# Shaping a minibinder for a BrnT family toxin

The target, a BrnT family toxin from Paraburkholderia: MYNKSNGIEFDPAKDQINRSKHGVSLALAESFEWDSALDALDDRYAYGEPRFIAYGLISDRVYCLVYTLRGETLRAISLRKANKREVNDYVEQAHYRDAE

The starting minibinder, 81 residues long: QPTRDELVEIALERFGDVFREGYSPRNQELFALLGERLLTSHNPERVDRIARAVLNAIEDGTLEEDEDAEADAAEAEEAAQ

Predicted starting complex, target first:
């Protein structure tokens, strides 16, 4: 499990896109609460490197974070509030995914 | 085994009047899930945190939105990155 005490990084160009499209900075990923997060490998597309999708809390709201790992550092690619379907799924699953 | 209505009431009783104001038939299953987790979870503080996240999603209109429109837009953008 990724611990929020580890650092995060992001591409400033992707941060600008994320702020334009979603109204939040990728820097907000620093506040992502990993203890209650649900994450999985993103295998929907053929990426050049492993990507992951996580659903978790920031400031008592469910967010969707897309990221990759560079050593001990999380590289944030996209961050946005979770939509209705994603909130429902998170609530359904979160209580059976304690820190395994 | 509690009924769906009983599970909804457990959640509404735990989380108070603000949560009752946000209840609608469209989110009944979500409230029943919260009630069930209050009865069964090893981590009740996590249930409380998630209930607050549900309340905040209600306040910003996410739970009242058309699922198809928002889900499609979000998926398309993630794929473009």
């Amino acid at each position: 499990m990724y611990n929020k005490s580890n650092g995060i990084e992001f591409d400033p160009a992707k941060d600008q896109i994320n702020r334009s499209k979603h109204g939040v900075s990728l820097a907000l990923a620093e506040s992502f609460e990993w203890d209650s997060a649900l994450d999985a490998l993103d295998d929907r597309y053929a990426y050049g490197e492993p990507r992951f999708i996580a659903y978790g809390l920031i400031s008592d709201r469910v967010y969707c974070l897309v990221y990759t790992l560079r050593g001990e550092t999380l590289r944030a690619i996209s961050l946005r509030k979770a939509n209705k379907r994603e909130v429902n799924d998170y609530v359904e699953q979160a209580h059976y995914r304690d820190a395994e | 085994q509690p009924t769906r209505d009983e599970l909804v009431e457990i959640a509404l009783e735990r989380f108070g009047d603000v949560f009752r104001e946000g209840y609608s038939p469209r989110n009944q299953e979500l409230f029943a899930l919260l009630g069930e987790r209050l009865l069964t979870s090893h981590n009740p503080e996590r249930v409380d945190r998630i209930a607050r996240a549900v309340l905040n999603a209600i306040e910003d209109g996410t739970l009242e939105e058309d699922e198809d429109a928002e889900a499609d837009a979000a998926e398309a953008e993630e794929a473009a990155q």

At the start, binder helices 3 and 4 cover target Tyr90, Val91 and His95, near the toxin's C-terminal tail. Helix 4 also meets a charged patch of target Glu33, Asp60, Arg61 and Lys81. All structures and binding effects here are computed predictions, not laboratory measurements. Each step changes the current lead, the best binder so far, and is carried forward only if it ranks higher.

## Helix 4 and its surroundings

What does S41T+V47L+E70L+E77R do? Binder Val47 rests on target His95, Glu70 and Glu77 graze target Asn83 and Lys21, and Ser41 has no steady partner. The design ranks lower. Arg77 reaches target Tyr45, but Leu47 loses the histidine, possibly the costlier change.

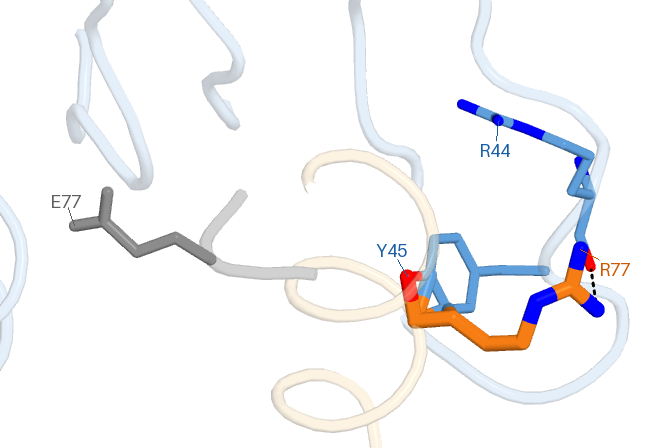
E77R near target Arg44 and Tyr45, with the old binder overlaid on the new pose (old side chain gray, new orange, target blue). Each close-up shows one of several predicted models, with close polar atoms joined by dashes; the description keeps to bonds found in a majority of the models.

How does L33F+I50E fare? Binder Leu33 touches target Val91 and Glu92, while Ile50 sits against target Tyr90, Val91 and His95. This step ranks far lower, with no reliable placement. Burying a carboxylate in a hydrophobic patch is a likely cause, though the phenylalanine may contribute.

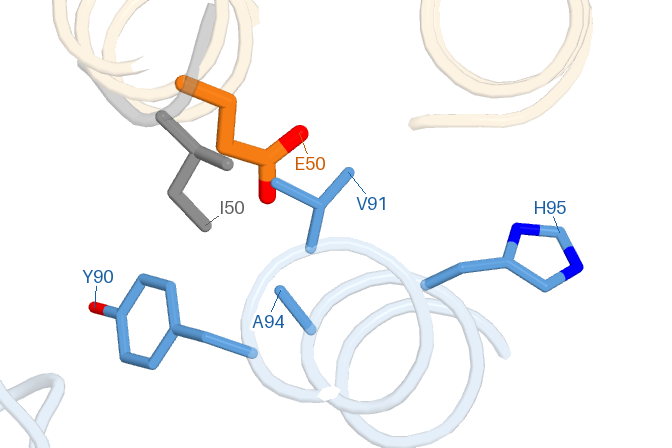
I50E beside target Tyr90, Val91, Ala94 and His95.

Does H42K matter, given that binder loop residue His42 has no lasting target contact? The ranking is about level. Lys42 finds no partner either, which probably explains it.

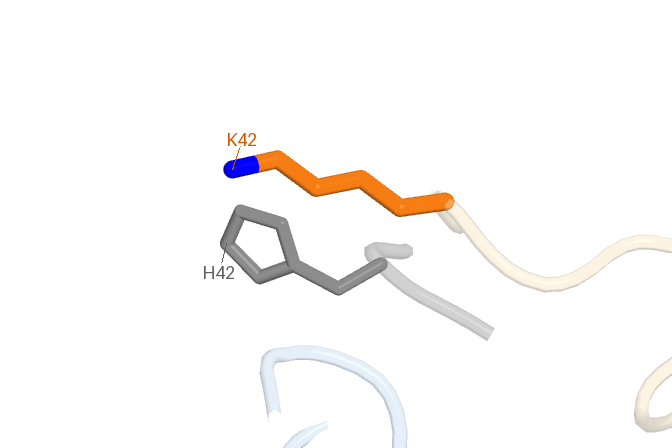
H42K, with no target residue near enough to draw.

What follows from D60W+E77N? Binder Asp60 forms salt bridges with target Arg61 and Lys81, and Glu77 brushes target Lys21. The pair is computed to be strongly unfavorable, leaving the pose uncertain. Tryptophan cannot replace those bridges, a plausible but unisolated cause.

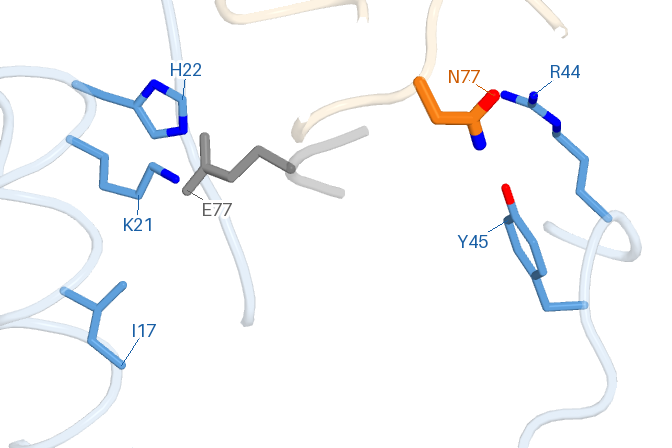
E77N overlaid on the earlier pose, near target Lys21, His22 and Tyr45.

What about N43H+A57Q+E67K+E70S? Binder Ala57 lies against target Arg61, Glu67 and Glu70 skim target Lys84 and Asn83, and Asn43 is unengaged. The result ranks lower. Gln57 hydrogen bonds to the backbone of target Val62, and His43 meets target Asp98. However, the pose shifts and binder Ile50 leaves target Tyr90 and Val91, which may outweigh those gains.

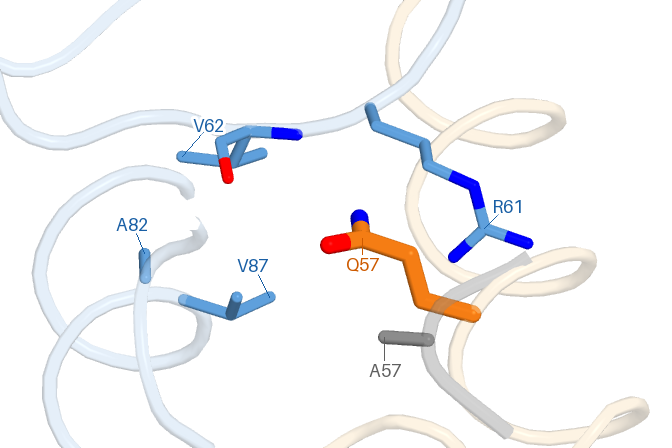
A57Q near target Arg61, Val62 and Val87.

What happens with R46F? Binder Arg46, on helix 4, touches target Ser36 and His95 and pairs with target Asp98. The change ranks higher and becomes the current lead. Phe46 gives up the salt bridge, keeps the other contacts and adds target Ala94 and Tyr96, suggesting that this spot rewards nonpolar packing over charge.

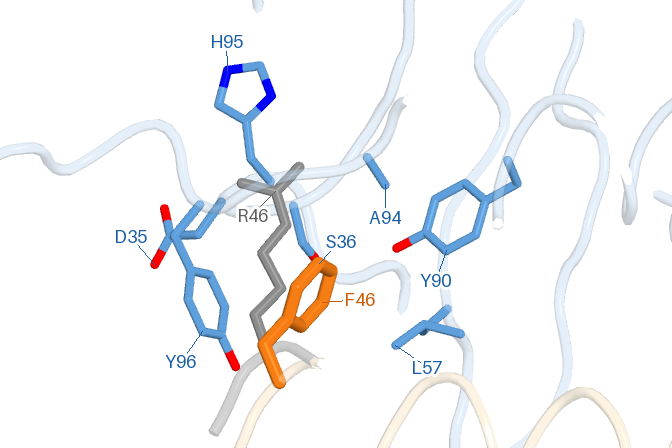
R46F among target Ser36, Ala94, His95 and Tyr96.

## The target's tail and the flanking charges

Does H42K behave differently in this lead, where binder His42 still lacks a partner? The ranking again hardly moves, probably because the lysine also makes no stable contact.

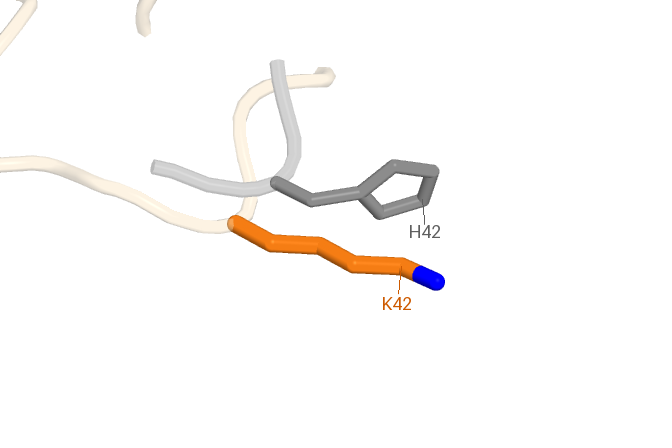
H42K, with no target residue within drawing range.

Where does L34W+N43M+F46Y+E75L land? Binder Leu34 began the run against target Val91. Asn43 now touches target Tyr96, Phe46 occupies its new niche, and Glu75 hydrogen bonds to target His22. The design ranks far lower and has no dependable pose. Tryptophan's bulk or tyrosine's hydroxyl might disturb the hydrophobic core, but neither is tested alone.

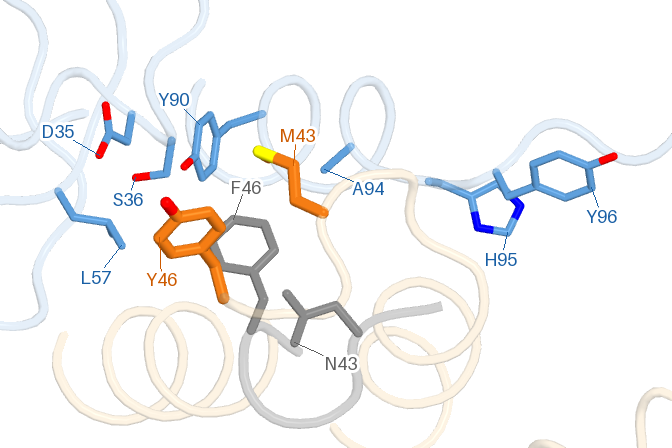
F46Y and N43M near target Ser36, His95 and Tyr96.

And E29R+H42K+N43D+E75D? Binder Glu29 grazes target Asn88, His42 is free, Asn43 touches target Tyr96, and Glu75 bonds to target His22. The set is computed to be favorable and becomes the current lead. In a shifted pose, Arg29 pairs with target Glu92, while Asp75 pairs with target Arg80 and hydrogen bonds to target Ser78. Asp43 only brushes target Arg97, but binder Thr40, Ser41 and Lys42 bond to the tail's backbone at Arg97 and Ala99. Matched charges and an anchored tail probably both help, and H42K alone was insufficient.

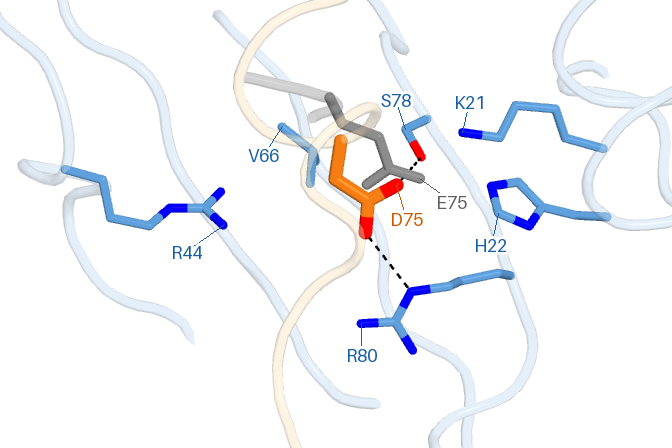
E75D near target His22, Ser78 and Arg80.

What is the effect of R49H, where binder Arg49 bridges target Glu33 and Asp60? It ranks lower. His49 touches target Leu57 and hydrogen bonds to target Asp60, but the salt bridges and some tail bonds disappear. A shorter, mostly neutral side chain seems a poor match for these acids.

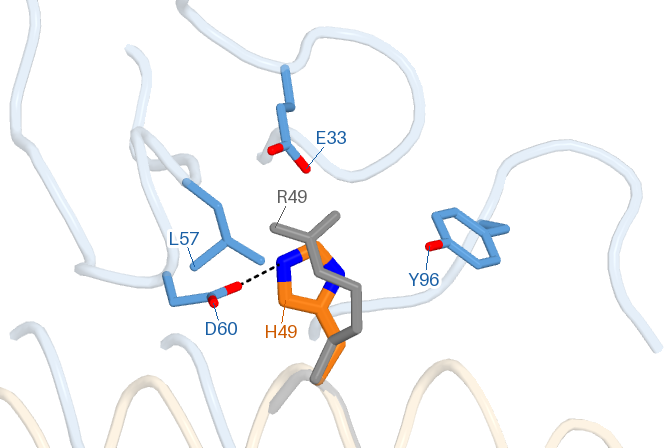
R49H beside target Glu33, Leu57 and Asp60.

How does R37Y+A71D+A76E+A80E compare? Binder Arg37 lies on target Tyr96 and pairs with target Asp98. Ala71 skims target Arg44 and Arg80, Ala76 rests on target Tyr45, and Ala80 is free. The combination is computed to be unfavorable. Tyr37 contacts target Ala94, His95 and Asp98, and Glu80 pairs with target Lys14. Yet the pose moves, and losing target Tyr45 and the bonds from binder residues 40 to 42 may cost more.

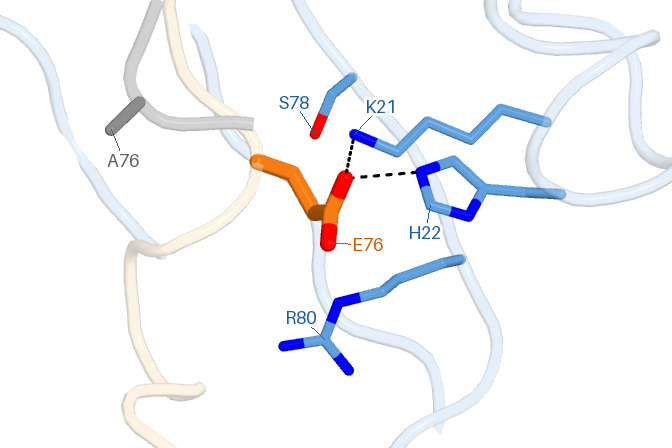
A76E near target Lys21, His22 and Ser78, with the old binder overlaid on the new pose.

What does Q81W bring to the binder's end, where Gln81 just reaches target Arg70? The rank is essentially unchanged. Trp81 leans on target Lys14, perhaps too peripheral a contact to matter.

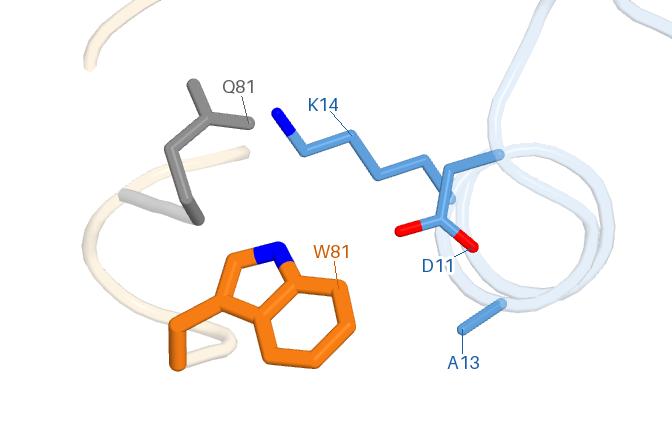
Q81W near target Asp11, Ala13 and Lys14, with the old binder overlaid on the new pose.

What comes of T40K? Binder Thr40 shares a backbone hydrogen bond with target Ala99. The variant ranks lower. Lys40 has no steady contact, and binder Ser41 releases target Arg97. Even a backbone bond can depend on the side chain, presumably through local conformation.

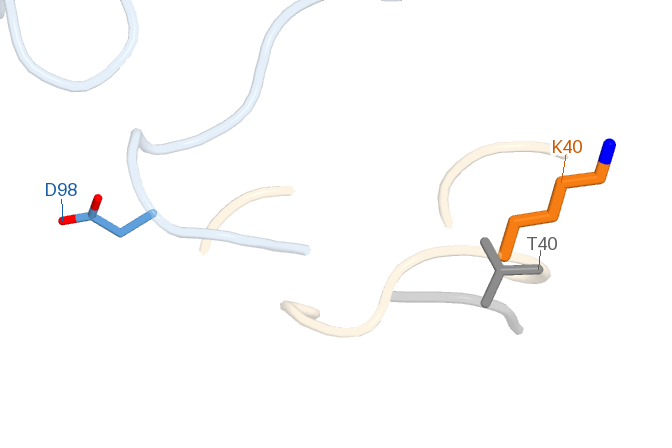
T40K near target Asp98.

## Across helices 3, 4 and 5

How does F46L+D72Y turn out? Binder Phe46 contacts target Ser36, Ala94 and Tyr96, and Asp72 pairs with target Lys21. This step ranks lower. Leu46 misses target Ala94, while Tyr72 trades the salt bridge for contact with target Arg44. Either loss could be responsible.

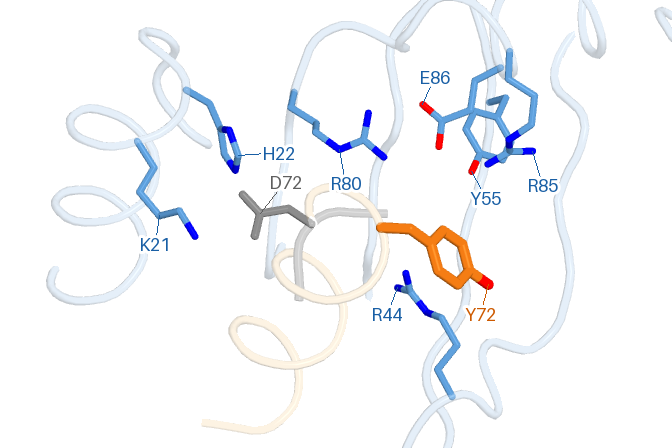
D72Y near target Lys21, Arg44 and Arg80.

What of R26P+A53S+D75N+A79P? Binder Arg26 sits near the like-charged target Lys84, and Asp75 engages target Ser78 and Arg80. Ala53 lightly touches the region around target Arg61, and Ala79 grazes target Arg51 and Ile77. The set is computed to be unfavorable. Pro26 makes a backbone bond to target Lys84 and Ser53 meets target Arg61, but Asn75 loses its partners. That loss, or a proline straining helix 5, may outweigh the relieved repulsion.

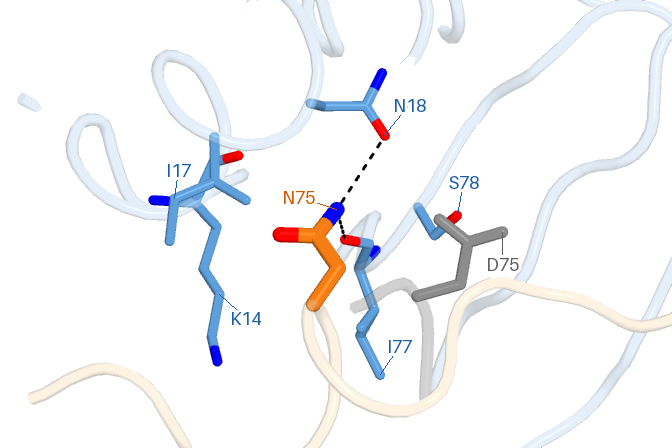
D75N near target Lys14 and Ser78, with the old binder overlaid on the new pose.

Where does I50L+A53N+T62D+L63Q rank? Binder Ile50 nestles against target Tyr90, Val91 and Tyr96, with Ala53 skimming the charged patch. Thr62 contacts target Arg61 and Asn83, and Leu63 covers target Lys84 and Val87. It ranks far lower, without a trustworthy pose. Reshaping the core while making nearby positions more polar probably disrupts packing.

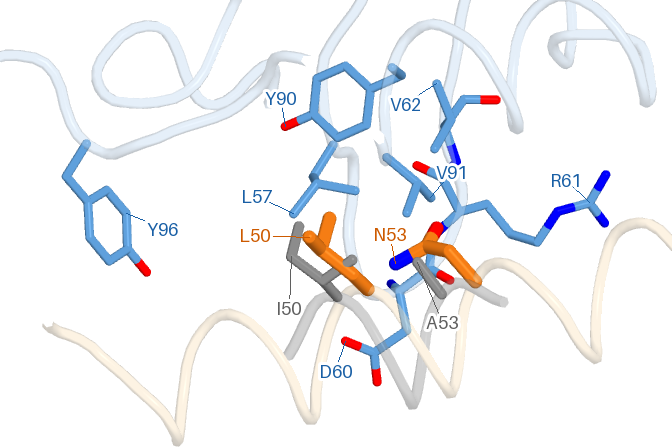
A53N and I50L near target Arg61, Tyr90, Val91 and Tyr96.

What does L33I+E65A yield? Binder Leu33 touches target Val91 and Glu92, and the backbone of Glu65 bonds to target Lys84. The pair ranks higher and becomes the current lead. Both positions keep their partners, so their contacts do not explain the gain. A new salt bridge between binder Glu78 and target Lys21 may contribute.

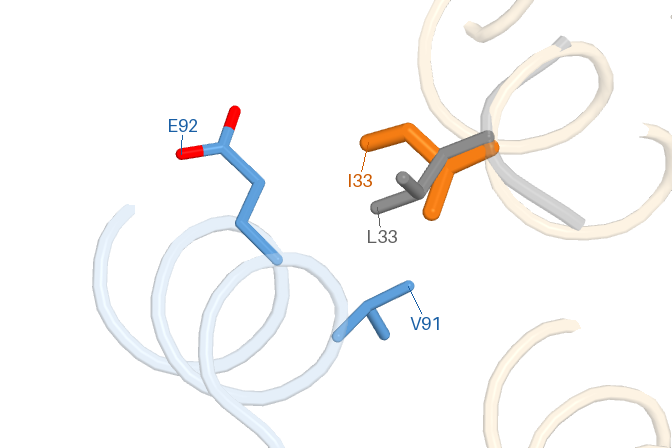
L33I against target Val91 and Glu92.

How does R49H fare in this lead, with binder Arg49 still bridging target Glu33 and Asp60? It ranks far lower. His49 hydrogen bonds to target Asp60 and Tyr96, but its salt bridges go, as do tail contacts from binder Arg37 and Lys42. This again suggests a need for reach and positive charge.

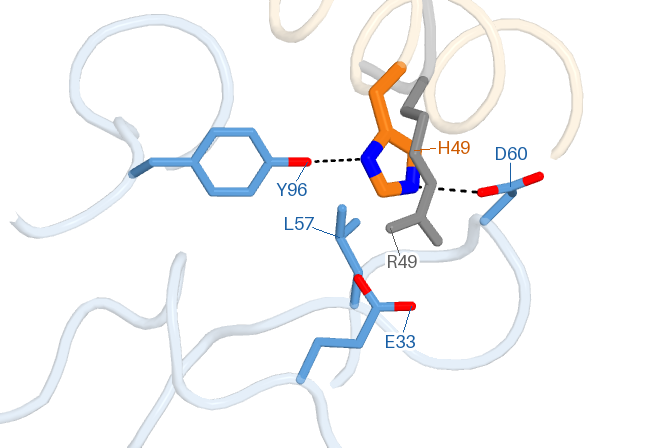
R49H among target Glu33, Leu57, Asp60 and Tyr96.

## The whole interface

The best design carries E29R+L33I+H42K+N43D+R46F+E65A+E75D. It ranks far higher than the start, and its predicted interface is confident.

Its sequence: QPTRDELVEIALERFGDVFREGYSPRNQRLFAILGERLLTSKDPEFVDRIARAVLNAIEDGTLEADEDAEADAADAEEAAQ

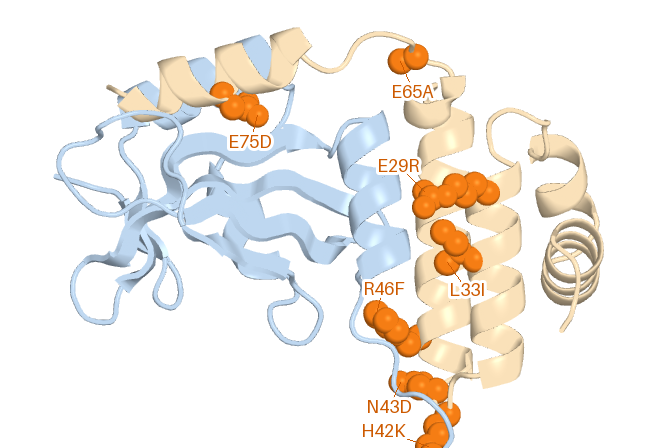
The final complex, with the target pale blue, the binder pale orange and changed side chains as orange spheres.

The predictions favor a hydrophobic core in which binder Leu30, Ile33 and Ile50 cover target Val91, and Phe46 lies against target Ala94 and Tyr96. Around it, they favor complementary charges: binder Arg49 with target Glu33 and Asp60, binder Arg29 with target Glu92, binder Arg37 with target Asp98, binder Asp60 with target Arg61 and Lys81, and binder Asp75 with target Arg80. They also favor keeping binder residues 40 to 42 bonded to the tail's backbone.

Single changes give the clearest support to binder Phe46, Arg49 and Thr40, and argue against histidine at 49 or lysine at 40. Grouped changes suggest, less certainly, avoiding charge at 50, loss of the acids at 60 and 75, and new peripheral contacts that come at the expense of the core or tail.